Mutations in a minibinder designed against a MEKHLA domain protein

The target was a MEKHLA domain protein from Oscillatoriales.

Target sequence: MTNLNTDLWKKDAIIVHSQRLFDSFKHWTGETLIDANQSPEDIAQALFNADFVLVSAGTEEDNPIFNYGNRTALDLWEMSWEQFIQTPSSHSVHPEEVIQRQQTLDRVKTQGYTKNLRGFRQSRTGKQFLISDVTVWNVIDENGQYCGQAATYETWEFL

Starting binder sequence: QLSTALYFFLSFIGLSDEEVEERLLRIFDGLVDKDNPEYDEKREELKKIVEEFIEVKKAYKEGGGNEEINEAFKEIYKKLRKVLQ

Here is the predicted structure of the unmutated complex.
């Protein structure tokens, strides 16, 4: 991504959401996404610019729409931020895995998180890739209220 | 906007009937354990679902999408989700 939105992480709404991603990941897994000794703005910057993929989607019942993707995610899916946050999250999934993914997300909703997932994804231009060692978790807000699901991974292979 | 069911089935629109069956069987084999006591029943139900999908796919290709066809895909998707559990 080389456009004008390279400083998205400075927006107050993104800083708040980044903190939710960071805190909910720690809540469920006991681990941190990045170094824990940072201000909210520093956490937002570190997550957005991380070498790993970080994405989340909202609470829409049928087809949750992406509401966050860091720089690595946007580059991998070949989308601008504006394109990404209008994309239904199931549309990033290889069609053969749509049902399997829905079953997994339903289980995560009741269990809080799961790790070591694999899946086939496709970019906006149709490039297919395998993601692995994926962690998926429920995003919760400051009051413990469910506000969507997130995923993170460091490993992908183009097919 | 576009439902998950429609996204799933529209990815099959360009496939032959044989390719549709092959892909749905591959998905079934990946999700339903051969040791499942309902395996044979589920596999027979899948064959009915494949035939139902092929008929709706034909109607879609001949006349394009409309509310009735979109609802038919959604109903087929529900049946498929159930058989794959």
């Amino acid at each position: 991504m080389t456009n004008l939105n390279t400083d998205l992480w400075k927006k107050d709404a993104i800083i708040v959401h980044s903190q939710r991603l960071f805190d909910s990941f720690k809540h469920w897994t006991g681990e941190t996404l990045i170094d824990a000794n940072q201000s909210p703005e520093d956490i937002a910057q570190a997550l957005f610019n991380a070498d790993f993929v970080l994405v989340s989607a909202g609470t829409e019942e049928d087809n949750p729409i992406f509401n966050y993707g860091n720089r690595t995610a946007l580059d991998l899916w070949e989308m601008s931020w504006e394109q990404f946050i209008q994309t239904p999250s199931s549309h990033s999934v290889h069609p053969e895995e749509v049902i399997q993914r829905q079953q997994t997300l339903d289980r995560v909703k009741t269990q809080g998180y799961t790790k070591n997932l694999r899946g086939f994804r496709q970019s906006r231009t149709g490039k297919q890739f395998l993601i692995s060692d994926v962690t998926v978790w429920n995003v919760i807000d400051e009051n413990g209220q469910y506000c969507g699901q997130a995923a993170t991974y460091e490993t992908w292979e183009f097919l | 906007q576009l439902s998950t069911a429609l996204y799933f089935f529209l990815s099959f629109i360009g496939l032959s009937d044989e390719e549709v069956e092959e892909r749905l069987l591959r998905i079934f084999d990946g999700l339903v354990d051969k040791d499942n006591p309902e395996y044979d029943e589920k596999r027979e139900e899948l064959k009915k679902i494949v035939e139902e999908f092929i008929e709706v796919k034909k109607a879609y290709k001949e006349g394009g999408g409309n509310e009735e066809i979109n609802e038919a895909f959604k109903e087929i998707y529900k049946k498929l989700r159930k058989v794959l559990q």

All structures and outcomes described here were computed, and none was measured in an experiment.

1. Consider Y7->E, F8->Y, L80->A and R81->Y, which together were predicted to bind far more weakly than the baseline (the best design so far, here the starting sequence). In binder helix 1, Y7 had lain against target H91 and V98 and hydrogen-bonded to Q122 and the backbones of H91 and V93, while F8 covered target P95, V98 and I99. In helix 4, L80 had met target I99, and R81 had contacted Q102 and formed a salt bridge with D106. The mutant could not be placed reliably on the target. It gave up nonpolar surface and a charge pair at once, so no single mutation could be blamed.

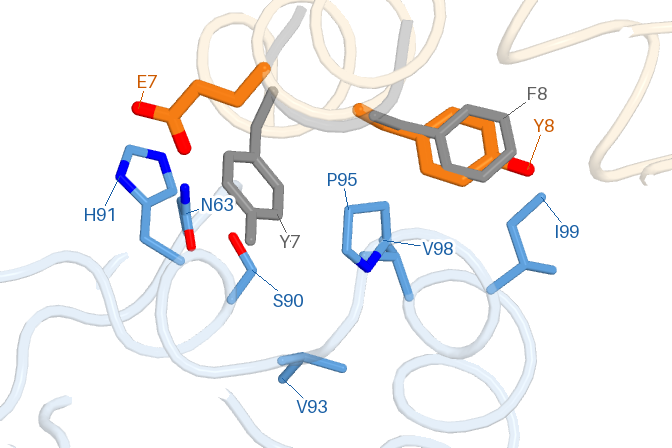
F8->Y and Y7->E laid onto the baseline pose, with old side chains in gray, new ones in orange and target residues, including H91, P95, V98 and I99, in blue. Each close-up shows one of several predicted models, with close polar atoms joined by dashes; only those that persist from model to model count as bonds in the text.

2. In this binder, Y77->L greatly reduced predicted binding. Y77, in helix 4, had rested on target I99 and hydrogen-bonded to Q102, and the leucine design had no dependable binding mode. Leucine is hydrophobic but shorter, with neither ring nor hydroxyl, which suggested that nonpolar character alone was insufficient here.

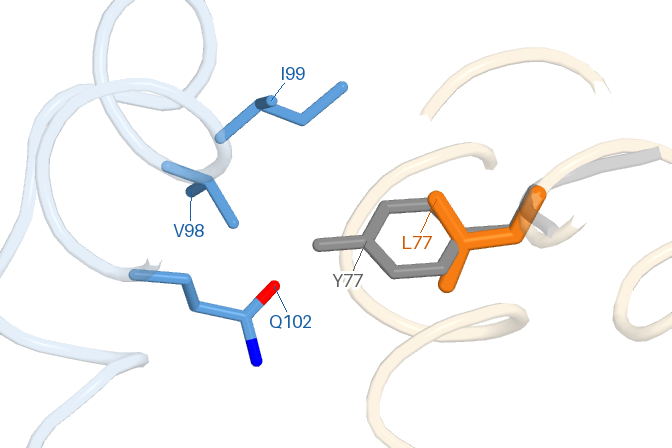
Y77->L laid onto the baseline pose, with target V98, I99 and Q102.

3. The predicted effect of Y7->E alone was much weaker binding. No well-defined complex emerged, so this mutation was enough to reproduce the loss in design 1, although the other three were not thereby cleared. Glutamate probably could neither cover target H91 and V98 as the ring had nor reach the same hydrogen-bond partners, and it brought a charge to a partly nonpolar surface.

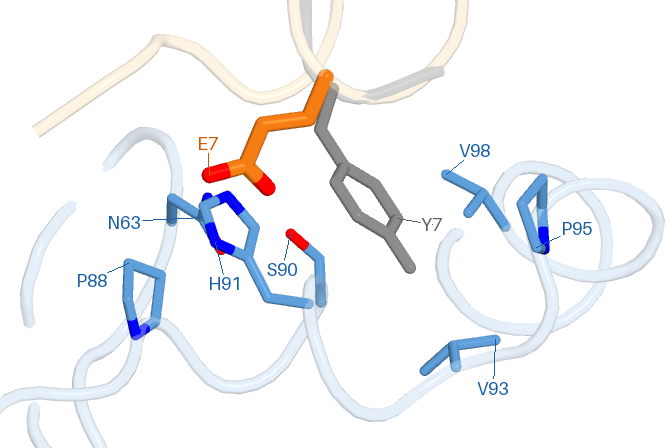
Y7->E laid onto the baseline pose, with target residues including H91, V93, P95 and V98.

4. Consider R23->E, which was expected to worsen binding severely. R23, in binder helix 2, had lain along target E96 and formed a salt bridge with it. After the charge reversal, the binder's position was uncertain. Loss of the bridge was a plausible cause, perhaps compounded by repulsion between the two carboxylates.

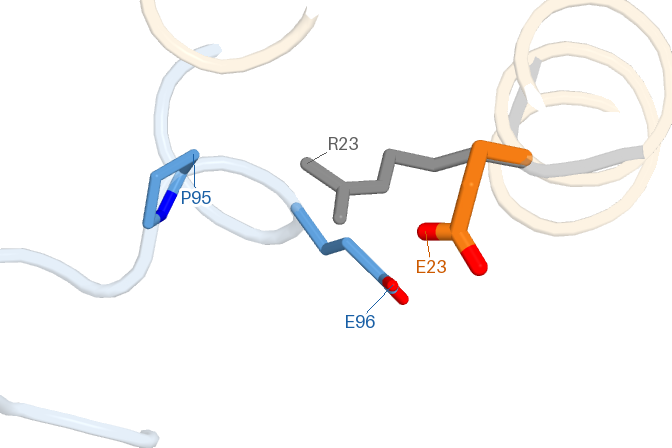
R23->E laid onto the baseline pose, with target P95 and E96.

5. In this binder, F8->L with R23->M sharply reduced predicted binding. Leucine offered less surface than the F8 ring to target P95, V98 and I99, and methionine kept a long side chain at position 23 without the charge that paired with target E96. No reliable arrangement was found. The result fitted a need for positive charge at 23, but F8->L could also have caused it.

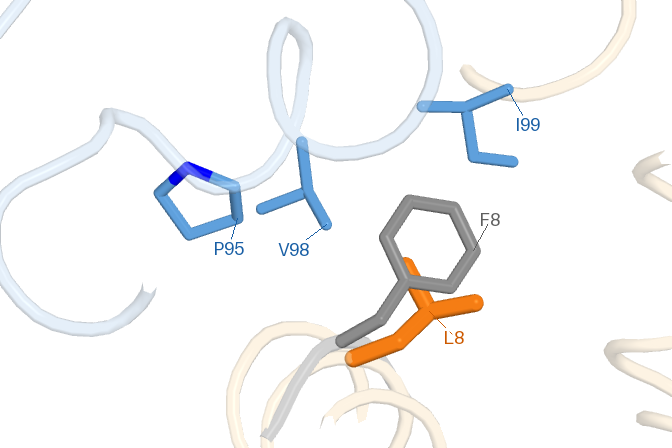
F8->L laid onto the baseline pose, with target P95, V98 and I99.

6. The expected effect of S11->Q with L80->W was far weaker binding. Binder S11, in helix 1, had sat against target P95, and L80 against target I99. Both replacements were considerably larger, and the mutant had no clear placement. Crowding at either site could have held the helices away from the target.

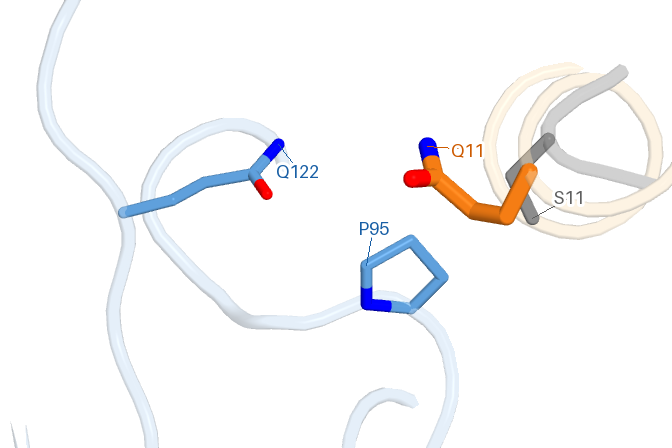
S11->Q laid onto the baseline pose, with target P95 and Q122.

7. Consider L2->I, Y7->I, L31->A and Y77->M, which together greatly worsened modelled binding. L2, in the binder's N-terminal loop, had touched target H91 and hydrogen-bonded through its backbone to N63, and L31, in helix 2, had leaned on target Q100. The complex was no longer well defined. Removing both tyrosines was a reasonable explanation, given designs 2 and 3, but the individual effects were not separated.

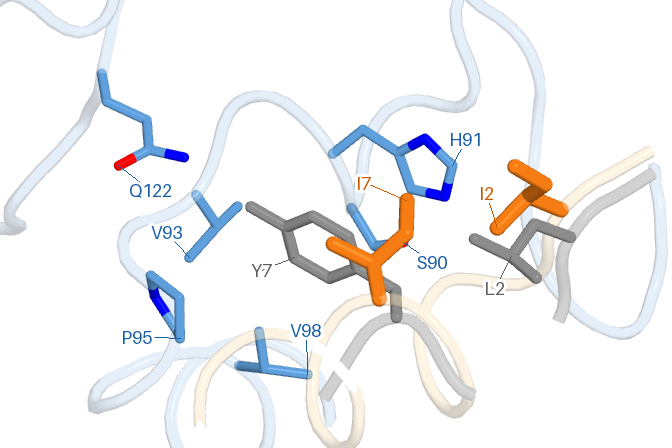
Y7->I and L2->I laid onto the baseline pose, with target residues including H91, V93, V98 and Q122.

8. In this binder, L80->Y caused a large drop in predicted binding. Leucine had made an aliphatic contact with target I99, whereas the tyrosine design gave no trustworthy complex. A rigid ring with a polar tip probably fitted this space poorly. Alanine and tryptophan had also appeared here in much poorer designs, though alongside other mutations. The starting sequence remained the baseline.

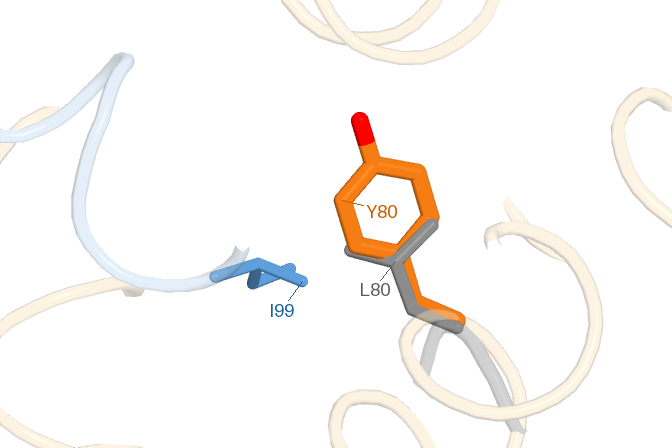
L80->Y laid onto the baseline pose, with target I99.

9. The predicted effect of Q1->S, L2->M, T4->I and S11->G together was stronger binding. In binder helix 1, T4 had hydrogen-bonded to the backbone of target D62, whereas I4 lay against target S90, V98 and Q102. M2 kept the contacts of L2 with target N63 and H91. S1 grazed target P88, where Q1 had made no steady contact, and G11 only brushed P95, which S11 had met more fully. The wider nonpolar contact at position 4 may have helped, but no design isolated it. All four mutations entered the baseline.

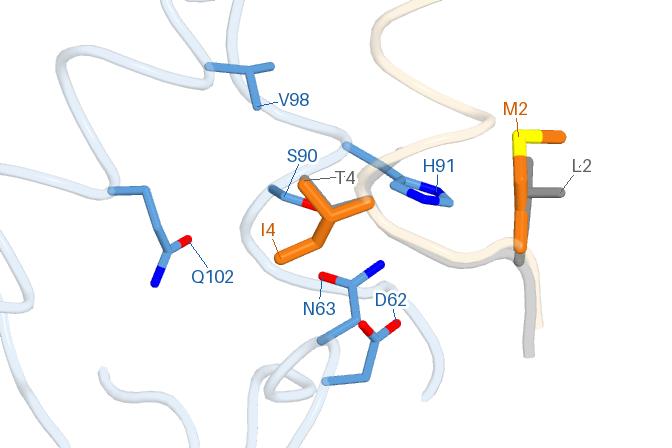
T4->I and L2->M, with target D62, N63, S90, H91, V98 and Q102.

10. Consider L84->V, which improved predicted binding. Near the end of binder helix 4, L84 had contacted target I99 and hydrogen-bonded through its backbone to Q103. V84 instead rested against Q103, and binder R81 gained a hydrogen bond to that glutamine. The shorter side chain may have let the helix end settle more favorably against the target. The mutation was carried forward.

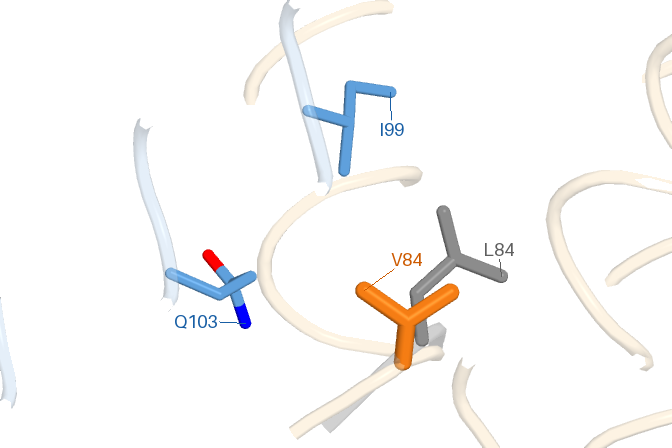
L84->V, with target I99 and Q103.

11. In this binder, G30->M reduced predicted binding drastically. G30, in helix 2, had made no steady contact with the target, yet the methionine design could not be positioned with confidence. The contacts did not explain this, although a long side chain might have disturbed the binder's own packing.

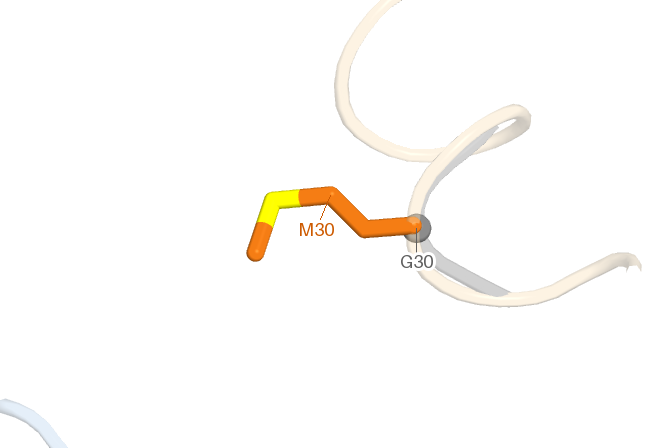
G30->M laid onto the baseline pose, with no target residue near enough to be drawn.

12. The computed effect of M2->L, I4->Y, L31->F and K61->E together was much weaker binding. In this baseline, the backbone of binder M2 bonded to target N63, I4 lay against the target loop at D62 and N63, and L31 met Q100. K61, in binder helix 3, had no lasting target contact. The mutant had no settled binding mode. The rings at 4 or 31 may have been too bulky, but neither was tested alone.

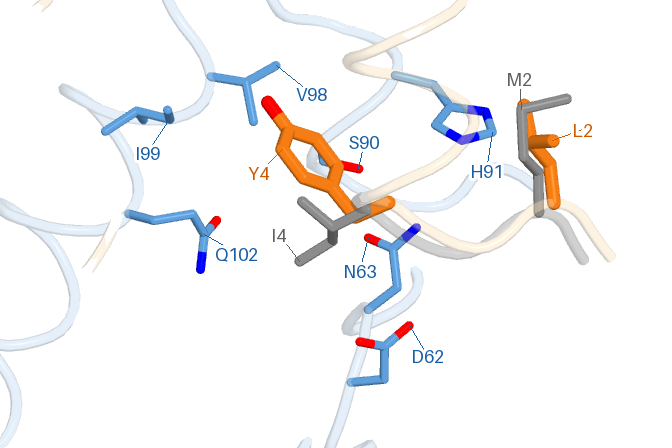
I4->Y and M2->L laid onto the baseline pose, with target residues including D62, N63, S90 and V98.

13. Consider L6->G with E71->K, which improved computed binding. Neither position, in binder helices 1 and 4 respectively, contacted the target steadily before or after. Elsewhere, the backbone of binder I4 gained a hydrogen bond to target D62 and Y77 gained contact with V98, while Y7 lost its bond to the H91 backbone and F8 its contact with P95. The benefit was presumably indirect, through a small shift of the helices or the added net positive charge, and could not be assigned to either mutation. Both joined the baseline.

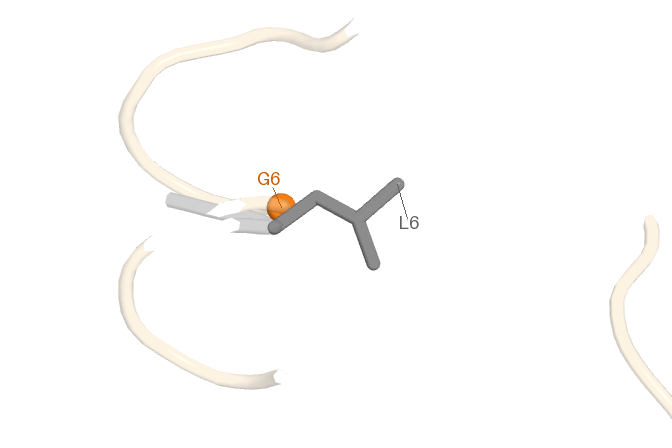
L6->G, with no target residue near enough to be drawn.

14. In this binder, S3->K, I4->K, F8->L and Y77->F together greatly reduced expected binding. S3, in the N-terminal loop, had only skimmed target D62 and N63. I4 had lain against target N63, S90, V98 and Q102, F8 against I99, and Y77 against V98 and I99. No reliable complex was obtained. Although lysine could in principle pair with D62, a charge at position 4 may have been poorly tolerated beside V98. The smaller side chain at 8 and the missing hydroxyl at 77 were also possible causes.

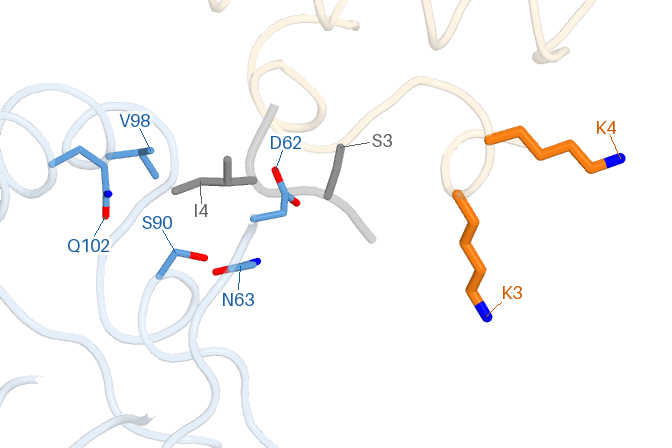
I4->K and S3->K laid onto the baseline pose, with target D62, N63, S90, V98 and Q102.

15. The predicted effect of L24->F with G30->M was far weaker binding. Neither of these binder helix 2 residues had touched the target consistently, and the mutant's placement was uncertain, so the contacts offered no explanation. G30->M alone had caused a large loss in design 11, which left the effect of L24->F unknown.

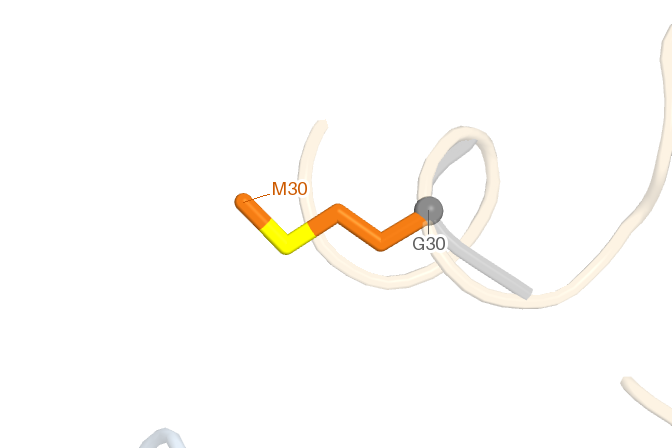
G30->M laid onto the baseline pose, with no target residue near enough to be drawn.

16. Consider I54->L, which left predicted binding about the same. This position in binder helix 3 had no steady target contact with either side chain, and exchanging hydrophobic residues of equal size probably disturbed little. The baseline kept I54.

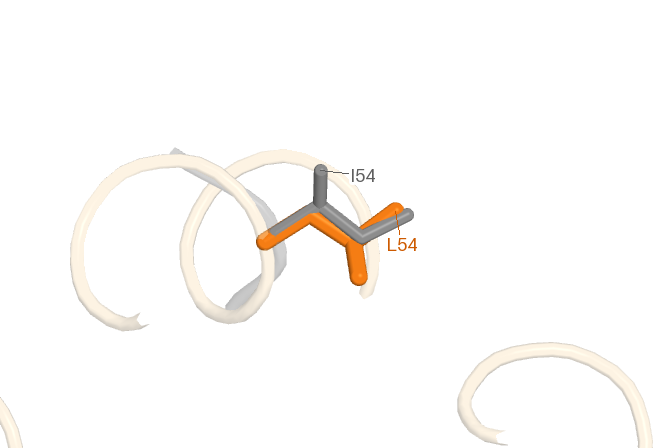
I54->L, with no target residue near enough to be drawn.

17. In this binder, Y7->S with L31->Q sharply reduced predicted binding. Y7 had covered target S90, H91, P95 and V98 and hydrogen-bonded to Q122 and the V93 backbone, while L31 had rested on target Q100. The mutant had no dependable binding mode. Serine retained a hydroxyl but presumably lacked the reach and surface of tyrosine, although the polar replacement at 31 may also have contributed.

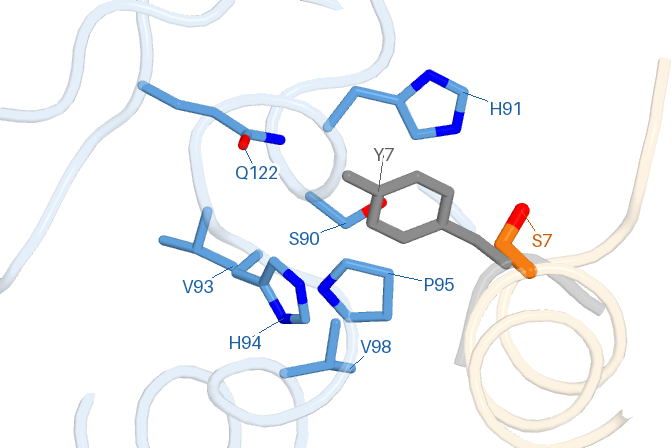
Y7->S laid onto the baseline pose, with target residues including H91, V93, P95, V98 and Q122.

Design 13 was the best overall, with a confidently modelled interface and far stronger predicted binding than the starting design. It carried Q1->S, L2->M, T4->I, L6->G, S11->G, E71->K and L84->V.

Final binder sequence: SMSIAGYFFLGFIGLSDEEVEERLLRIFDGLVDKDNPEYDEKREELKKIVEEFIEVKKAYKEGGGNEEINKAFKEIYKKLRKVVQ

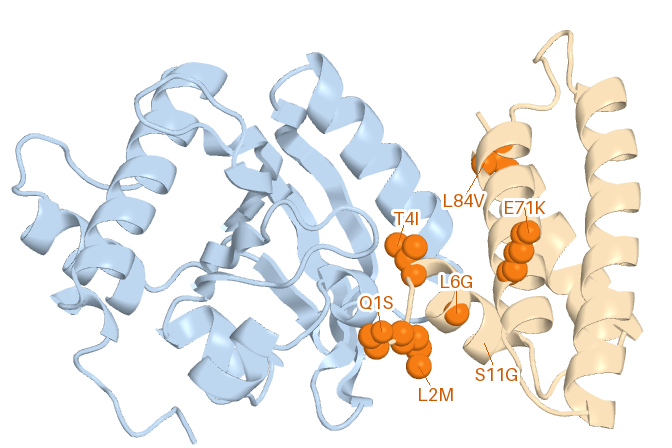
The final complex, with the target in pale blue, the binder in pale orange and the side chains that differ from the start as orange spheres.

The predictions favored a binder that covered the target's nonpolar P95, V98 and I99 and met the surrounding polar residues with complementary groups. Single mutations supported keeping four binder residues: Y7, with its ring against target S90, H91, P95 and V98 and hydrogen bonds to V93 and Q122; Y77 over V98 and I99; the medium-sized aliphatic L80 against I99; and the positively charged R23 opposite E96. At position 84, beside target Q103, valine was preferred to leucine.

The favored interface also had binder I4 between the target's D62 loop and V98, the aromatic F8 on I99 and F12 on E96, L31 on Q100, and R81 paired with D106 and bonded to Q103. These preferences were less certain, because the positions were changed only in combination or, for F12, not at all. The predictions argued against glutamate at 7 or 23, leucine at 77, tyrosine at 80 and methionine at 30, even though position 30 made no steady target contact. More tentatively, they disfavored small or aliphatic residues at 7, a ring or a charge at 4, and added bulk at 11.